Engineer: The site on PTS Fru IIA from Lactobacillus mixes greasy side chains with charged ones. How does a helical minibinder cover the first kind while accommodating the second?

The target: MINTDIVFLDLNLKTKKEIIDFLIKKLKEHNYLNSSSKDFKNKILIRENEVTTYMGNSIAIPHAKSSDVKKPFITFLRLQKPLEWNKDTKSWVNMIFMLGVPNKKSDIHLKVLSSLAKKLINKEILNALAKTKSESEVIKILDEKG

The starting binder, 67 residues long: MSAEQLRQMMKDTAEQMKKSGNEEARIAGQIFMVLFDLFSDDDDDEETLKKLLKLLRLLFSVAKKNQ

Modelled complex:
Amino acid sequence: MINTDIVFLDLNLKTKKEIIDFLIKKLKEHNYLNSSSKDFKNKILIRENEVTTYMGNSIAIPHAKSSDVKKPFITFLRLQKPLEWNKDTKSWVNMIFMLGVPNKKSDIHLKVLSSLAKKLINKEILNALAKTKSESEVIKILDEKG
Amino acid sequence: MSAEQLRQMMKDTAEQMKKSGNEEARIAGQIFMVLFDLFSDDDDDEETLKKLLKLLRLLFSVAKKNQ
């Protein structure tokens, strides 16, 4: 679900819109999303506007289930400088996980995402993700063994 | 309990966790709702709902231990 081609370290992006647009562009380039990504982007924005995906621990998790998702994915994006995810809420983030799944469910997807969830509660793992200098180390930290 | 009642109970529990005085419980509630958004459907069978409930209990247990 996560590969080095969708791991991005120390980017200089300054708005939520820039982050979402950048990630969608990369997901299309690497065949995670259909060439039309409008349903996926719309569902990301709708969900974000209903209730923030700021999680705490400097993380946001924009996510959607969409027919535009060709294969399930977890992206990881770390920012050079923290961004306030929601204006005037002190929702500072430096790491973004964007999640996408196709409309058809899979037990494998639930197991992988459940393992990610346990890691995101763990501050030692989050500290390692904040300090790592290579995309391959991000994958090792997040690796889900079957 | 109906499937809809069980889904609503899980959402209500996660919302209560998000209001906890315990930071790890708040984060666990937020994470559960992400997974619920991705995997729950109106047509979920009993097996799927049991897996989501087990996940909710697991995340709460992990958050409690990290206190």
């Amino acid at each position: 679900m996560i590969n080095t081609d969708i791991v991005f370290l120390d980017l200089n992006l300054k708005t939520k819109k820039e982050i979402i647009d950048f990630l969608i562009k990369k997901l299309k380039e690497h065949n995670y999303l259909n060439s039309s990504s409008k349903d996926f982007k719309n569902k990301i924005l709708i969900r974000e506007n209903e209730v923030t995906t700021y999680m705490g621990n400097s993380i946001a998790i924009p996510h959607a289930k969409s027919s535009d998702v060709k294969k399930p994915f977890i992206t990881f994006l770390r920012l050079q400088k923290p961004l306030e995810w929601n204006k005037d809420t002190k929702s500072w983030v430096n790491m973004i996980f964007m999640l996408g799944v196709p409309n058809k469910k899979s037990d494998i997807h639930l197991k992988v995402l459940s393992s990610l969830a346990k890691k995101l509660i763990n501050k030692e793992i989050l500290n390692a993700l904040a300090k790592t200098k290579s995309e391959s180390e991000v994958i090792k930290i997040l690796d889900e063994k079957g | 309990m109906s499937a809809e009642q069980l889904r609503q109970m899980m959402k209500d529990t996660a919302e209560q966790m998000k209001k906890s005085g315990n930071e790890e419980a708040r984060i666990a509630g937020q994470i559960f709702m992400v997974l619920f958004d991705l995997f729950s459907d109106d047509d979920d069978d009993e097996e799927t709902l049991k897996k989501l409930l087990k996940l909710l209990r697991l995340l709460f247990s992990v958050a409690k231990k990290n206190q």

Analyst: Every structure and outcome here is computed, not measured. Swaps are always in the binder, and each trial is compared with the template, the best design so far.

Engineer: Does binding rise after E23Q+V34L+K51R?

Analyst: No, it is predicted to fall. Binder positions 23 and 51 lose their salt bridges to target K123 and D107, while L34 touches target I61 and H63 as valine does. The lost charge pairs may be the cost, but no swap is isolated.

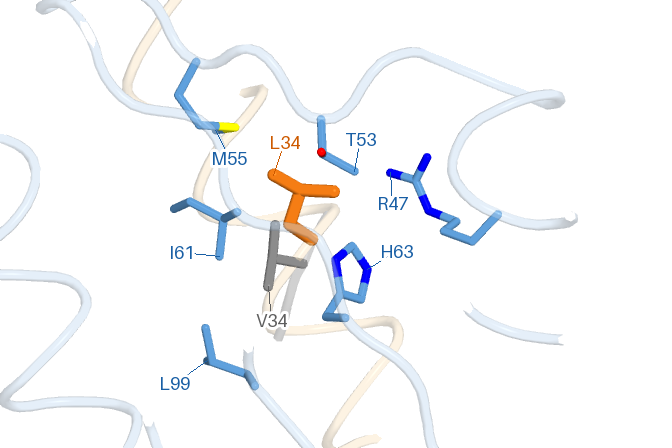
V34L near target I61 and H63, with the old side chain gray, the new one orange and target residues blue. These views use one predicted model apiece and draw its polar contacts as dashes; the text goes by what most predictions agree on, which may be fewer bonds.

Engineer: Would you keep V62L or drop it?

Analyst: Either way; predicted binding hardly shifts. Leucine still meets target I121 and also reaches K118, without evident benefit. The template keeps valine.

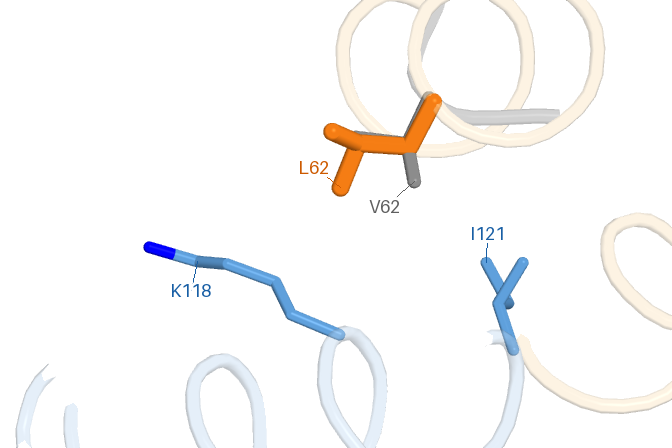
V62L beside target K118 and I121.

Engineer: Would I27Y bind less well than the template?

Analyst: No, it is predicted to bind far better. Isoleucine touches target M55 and N57. Tyrosine also reaches target G56, I59, L120 and I121, and hydrogen-bonds to the L120 backbone. The ring probably fills spare room while its hydroxyl anchors it. I27Y enters the template.

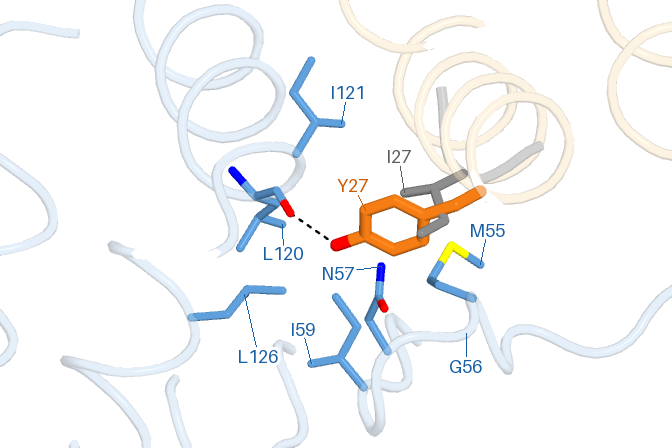
I27Y among target M55, N57, L120 and I121.

Engineer: How does V34L+L35Q+D41E change binding?

Analyst: It sharply erodes predicted binding. Binder L34 loses valine's contact with target M55, and E41 loses aspartate's salt bridges to target K65 and K105. Binder Q35 hydrogen-bonds to the backbone of target L113 but puts a polar group against that greasy residue. Any of these could contribute.

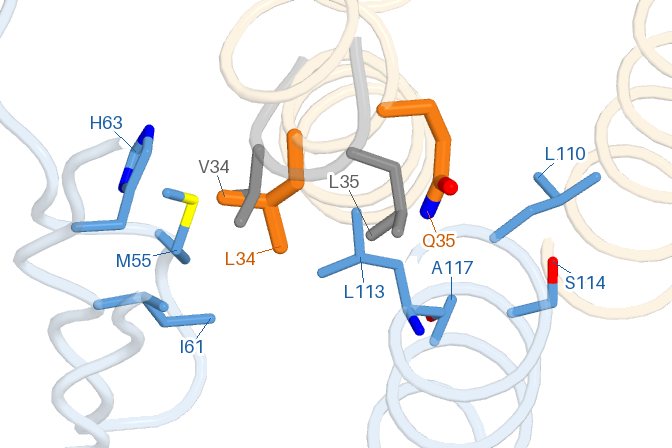
V34L+L35Q near target I61, H63 and L113.

Engineer: Does binding rise with L35K alone?

Analyst: No, the prediction falls steeply. Leucine rests against target L113, whereas the lysine variant cannot be placed on the target with confidence. As glutamine also belongs to a poor design, I infer that this position needs a nonpolar side chain.

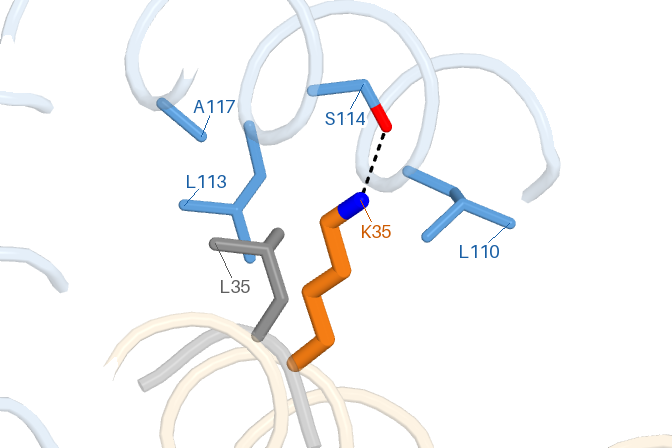
L35K with target L110, L113, S114 and A117.

Engineer: Keep Y27Q or drop it?

Analyst: Drop it; predicted binding suffers badly. Glutamine hydrogen-bonds to target N57 but gives up tyrosine's broad contact and its bond to the target L120 backbone. A polar tip apparently cannot replace the ring.

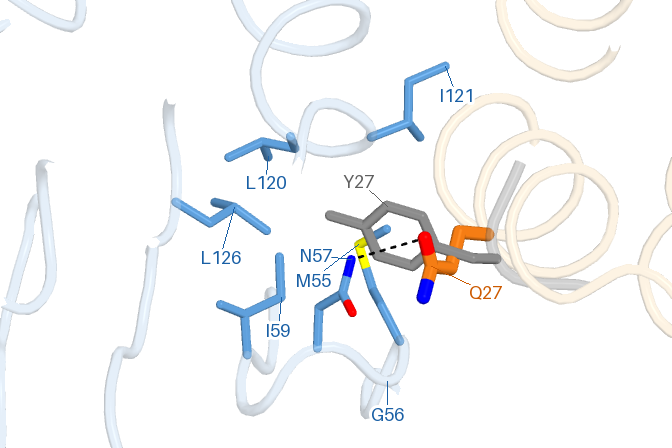
Y27Q among target M55, N57, L120 and I121.

Engineer: Would I31V+L38N+L55K bind less well?

Analyst: Yes, far less well in the prediction, and the pose shifts. Binder positions 31 and 55 keep their partners. Binder N38 hydrogen-bonds to target R47 and H63 but abandons leucine's contacts with A64, K65, L99 and V101. Leaving that largely greasy patch is a plausible cause, though not an isolated one.

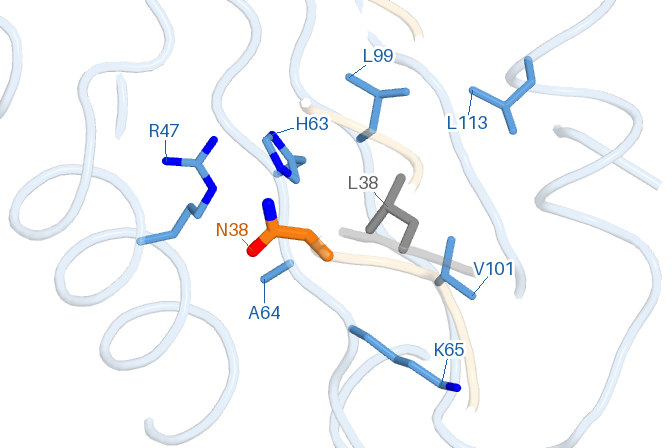
L38N near target R47, H63, L99 and V101.

Engineer: What does L38V+E47R+K51I do to binding?

Analyst: It lowers predicted binding. Binder R47 turns a like-charge encounter with target D107 into a salt bridge, but I51 forfeits lysine's bridge to the same residue. The shorter binder V38 loses target K65. Moving the bridge does not rescue this combination.

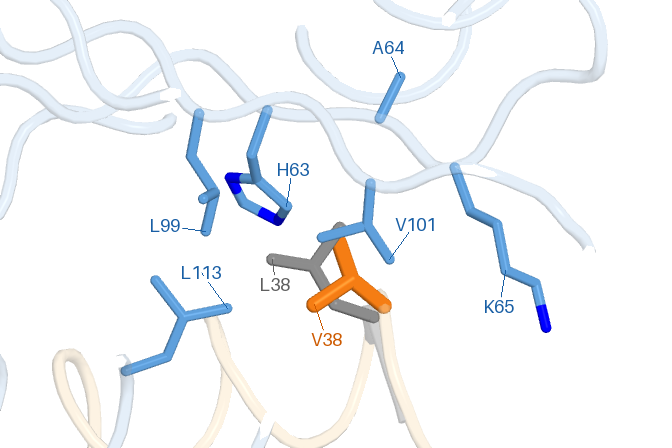
L38V near target H63, K65, L99 and V101.

Engineer: Does binding rise after E23K?

Analyst: No, it is predicted to stay flat. In this template the glutamate only grazes target N57, and lysine finds no lasting partner, so the charge there seems to matter little. The template stands.

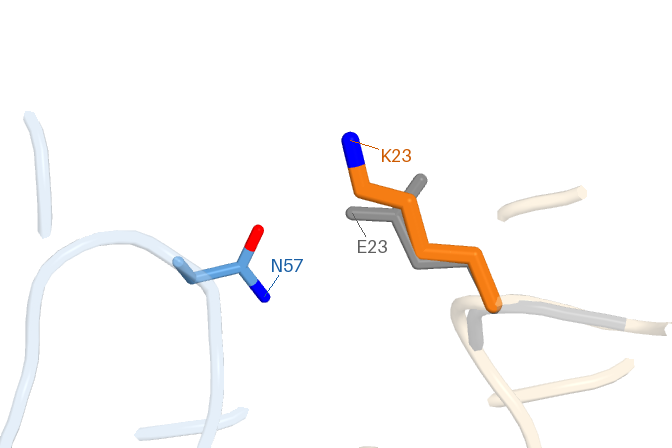
E23K near target N57.

Engineer: Would you keep Q30R+T48R+L58Q?

Analyst: Keep it; predicted binding improves, and all three swaps enter the template. Binder R30 moves a backbone hydrogen bond from target Y54 to M55. Binder R48 forms a salt bridge with target D107, which threonine cannot do, while Q58 has less contact with target K118 than leucine. The credit cannot be divided among them.

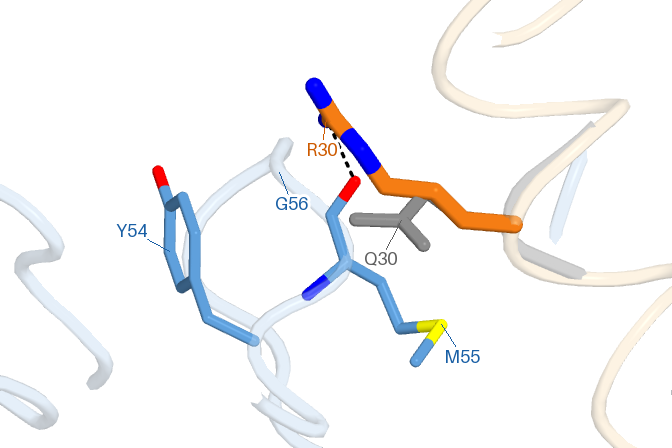
Q30R beside target Y54, M55 and G56.

Engineer: Would D37G+L52S+L59I bind less well?

Analyst: Yes, much less well as modelled, with a shifted pose. Glycine removes binder D37's salt bridge to target R47 and hydrogen bond to H63, and may loosen the helix. Binder S52 retreats from target L110, and I59 keeps target I121 but loses K118. Polar and greasy contacts weaken together.

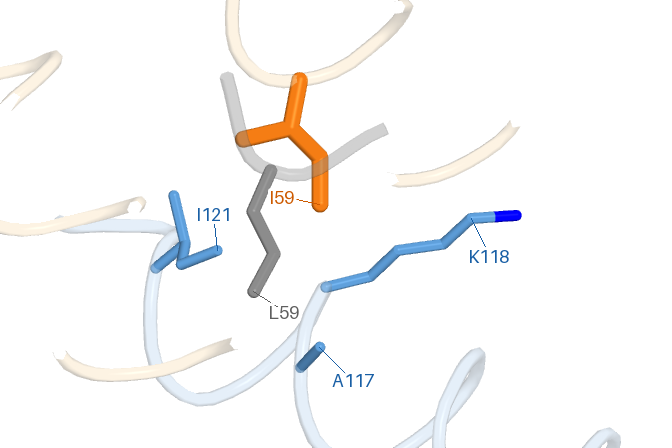
L59I near target A117, K118 and I121.

Engineer: How does E4A+A25L+V62L change binding?

Analyst: It boosts predicted binding, and all three swaps join the template. Binder L62 adds target K118 to its I121 contact, while A4 and L25 make no lasting target contact. Elsewhere, binder R48 now lies near the like charge of target K105. V62L alone is neutral on an earlier template, so the contacts leave this gain unexplained.

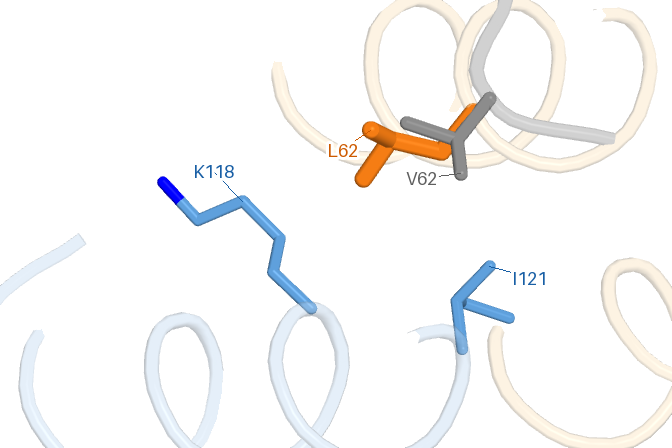
V62L with target K118 and I121.

Engineer: Does binding rise after F60E?

Analyst: No, the prediction stays level. Neither side chain engages the target, which probably explains why such a large chemical change is tolerated. The template keeps phenylalanine.

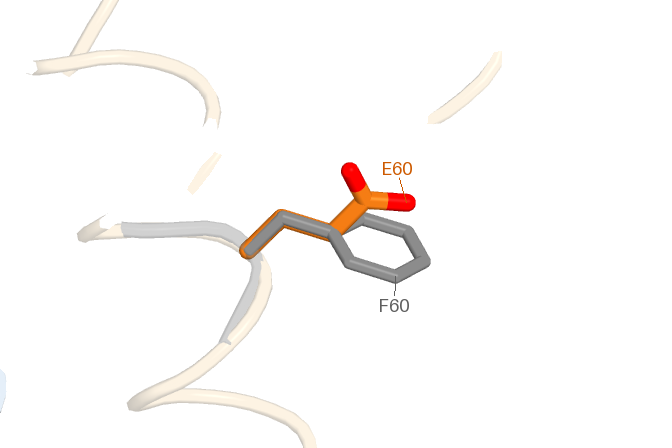
F60E, with no target residue close enough to draw.

Engineer: Keep D37N+F39Y+L59G or drop it?

Analyst: Drop it; predicted binding suffers greatly. Binder N37 keeps the hydrogen bond to target H63 but lacks the charge for a salt bridge with R47. Binder Y39 retains phenylalanine's partners and adds target K105. Binder G59 gives up nearly all of leucine's contact with target A117, K118 and I121. The changes at 37 and 59 are the likelier culprits.

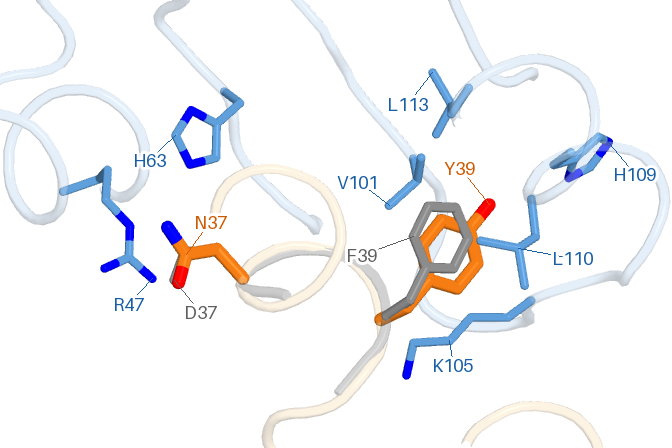
D37N+F39Y near target R47, H63, H109 and L113.

Engineer: Would E24D+Y27H+L38I bind less well?

Analyst: Yes, it is predicted to. Binder D24 keeps the salt bridge to target K123. Binder H27 hydrogen-bonds to target N57 and the M55 and L120 backbones, but has a smaller, more polar ring than tyrosine. Binder I38 loses target A64, K65 and L99. The added hydrogen bonds seem not to repay the lost packing.

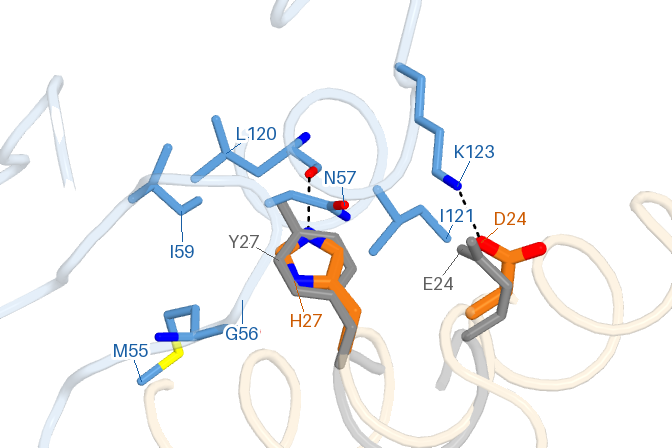
E24D+Y27H near target M55, N57, L120 and K123.

Engineer: What does F39Y+L62F+A63G do?

Analyst: It weakens predicted binding. Binder Y39 adds target V101 and K105, but F62 loses target K118, as do binder Q58 and L59. Binder G63 gives up a faint touch on target I121. The bulky ring or the flexible glycine may unsettle this end of the third helix.

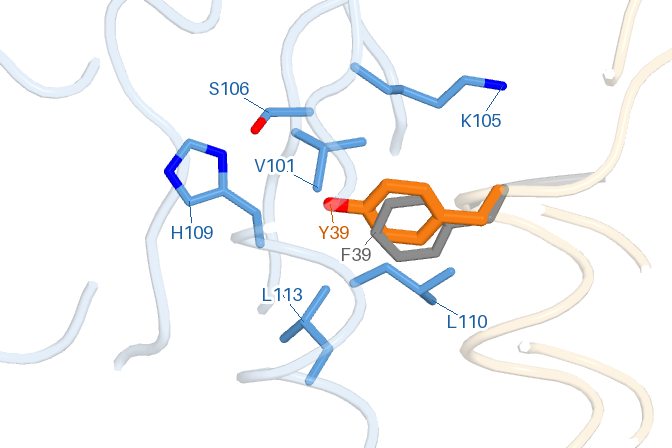
F39Y among target V101, K105, H109, L110 and L113.

Engineer: Does binding rise after A28H+R48Y+L59N?

Analyst: No, it falls a long way in the prediction, and the pose moves. Binder H28 leans on target I121. Binder Y48 leaves target K105 for L110 and K111, with a hydrogen bond to S114. Binder N59, however, only brushes target I121 and loses A117 and K118, which may outweigh those gains.

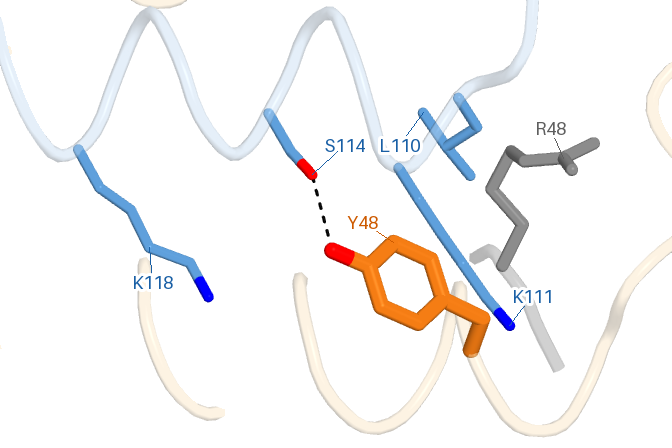
R48Y near target L110, K111 and S114, with the old binder laid onto the new pose.

Engineer: Would you keep S2N+E46L+N66E?

Analyst: Either way; predicted binding is about the same, so the template stays. Binder positions 2 and 46 have no lasting target partner before or after. Binder E66 exchanges asparagine's hydrogen bond to the target I121 backbone for contact with I121 and K123, apparently an even trade.

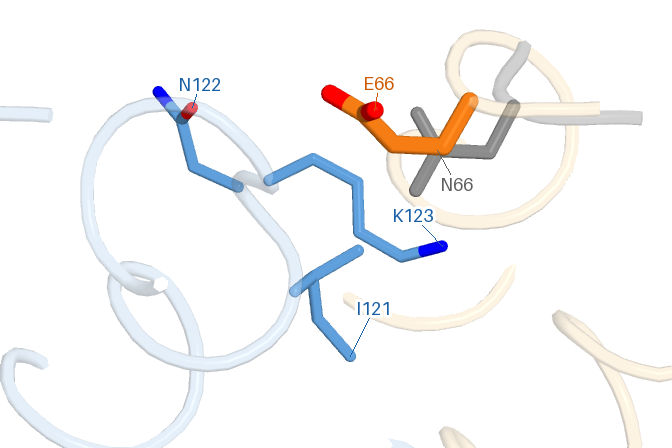
N66E beside target I121, N122 and K123.

Engineer: Would R48Y+K51R+L59D bind less well?

Analyst: Yes, far less well by prediction, and the pose shifts. Binder Y48 again finds target L110, K111 and S114. Binder R51 loses lysine's bridge to target D107, and D59 loses all of leucine's contacts. A carboxylate probably suits that greasy spot poorly, though the other swaps may share the blame.

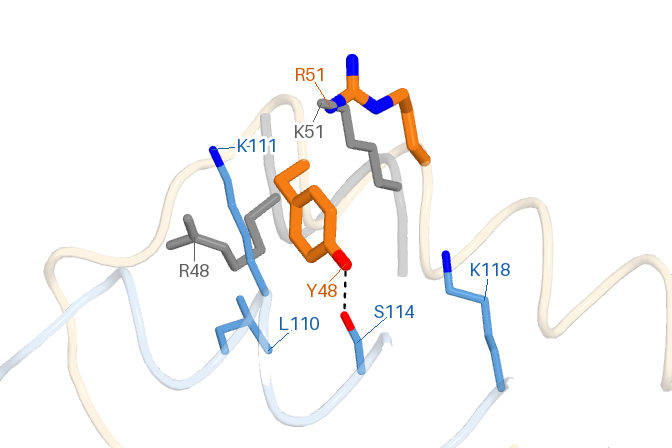
R48Y+K51R near target L110, K111 and S114, with the old binder laid onto the new pose.

Engineer: Which design comes out best overall?

Analyst: The one carrying E4A+A25L+I27Y+Q30R+T48R+L58Q+V62L. It is predicted to bind far better than the start, with a confidently modelled interface.

Its sequence: MSAAQLRQMMKDTAEQMKKSGNEELRYAGRIFMVLFDLFSDDDDDEERLKKLLKLLRQLFSLAKKNQ

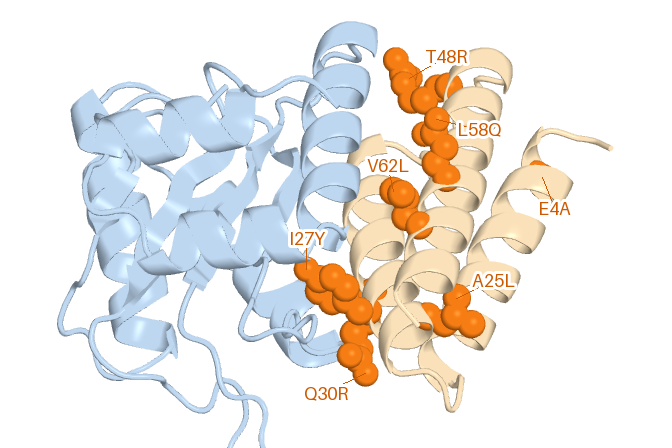
The final complex, with the target pale blue, the binder pale orange and side chains that differ from the start as orange spheres.

Engineer: What does this target want from a binder?

Analyst: The predictions favor a nonpolar core on the binder's second and third helices. Single swaps give the clearest evidence: tyrosine at 27, spanning target M55 to I121 and bonding to the L120 backbone, and leucine rather than lysine at 35, against target L113. Combined swaps suggest keeping leucine at 38, by target L99 and V101, and at 59, by target A117, K118 and I121. Binder I31, V34, F39 and L62 complete that surface.

Around it, the predictions favor matched charges: binder D37 with target R47, D41 with target K65 and K105, and K51 with target D107. Designs with glutamate at 41 or arginine at 51 lose those bridges, so shape seems to count as well as charge. Binder positions 23 and 60 tolerate the swaps tried alone. They disfavor shrinking the core side chains or making them polar, even when that brings a new hydrogen bond.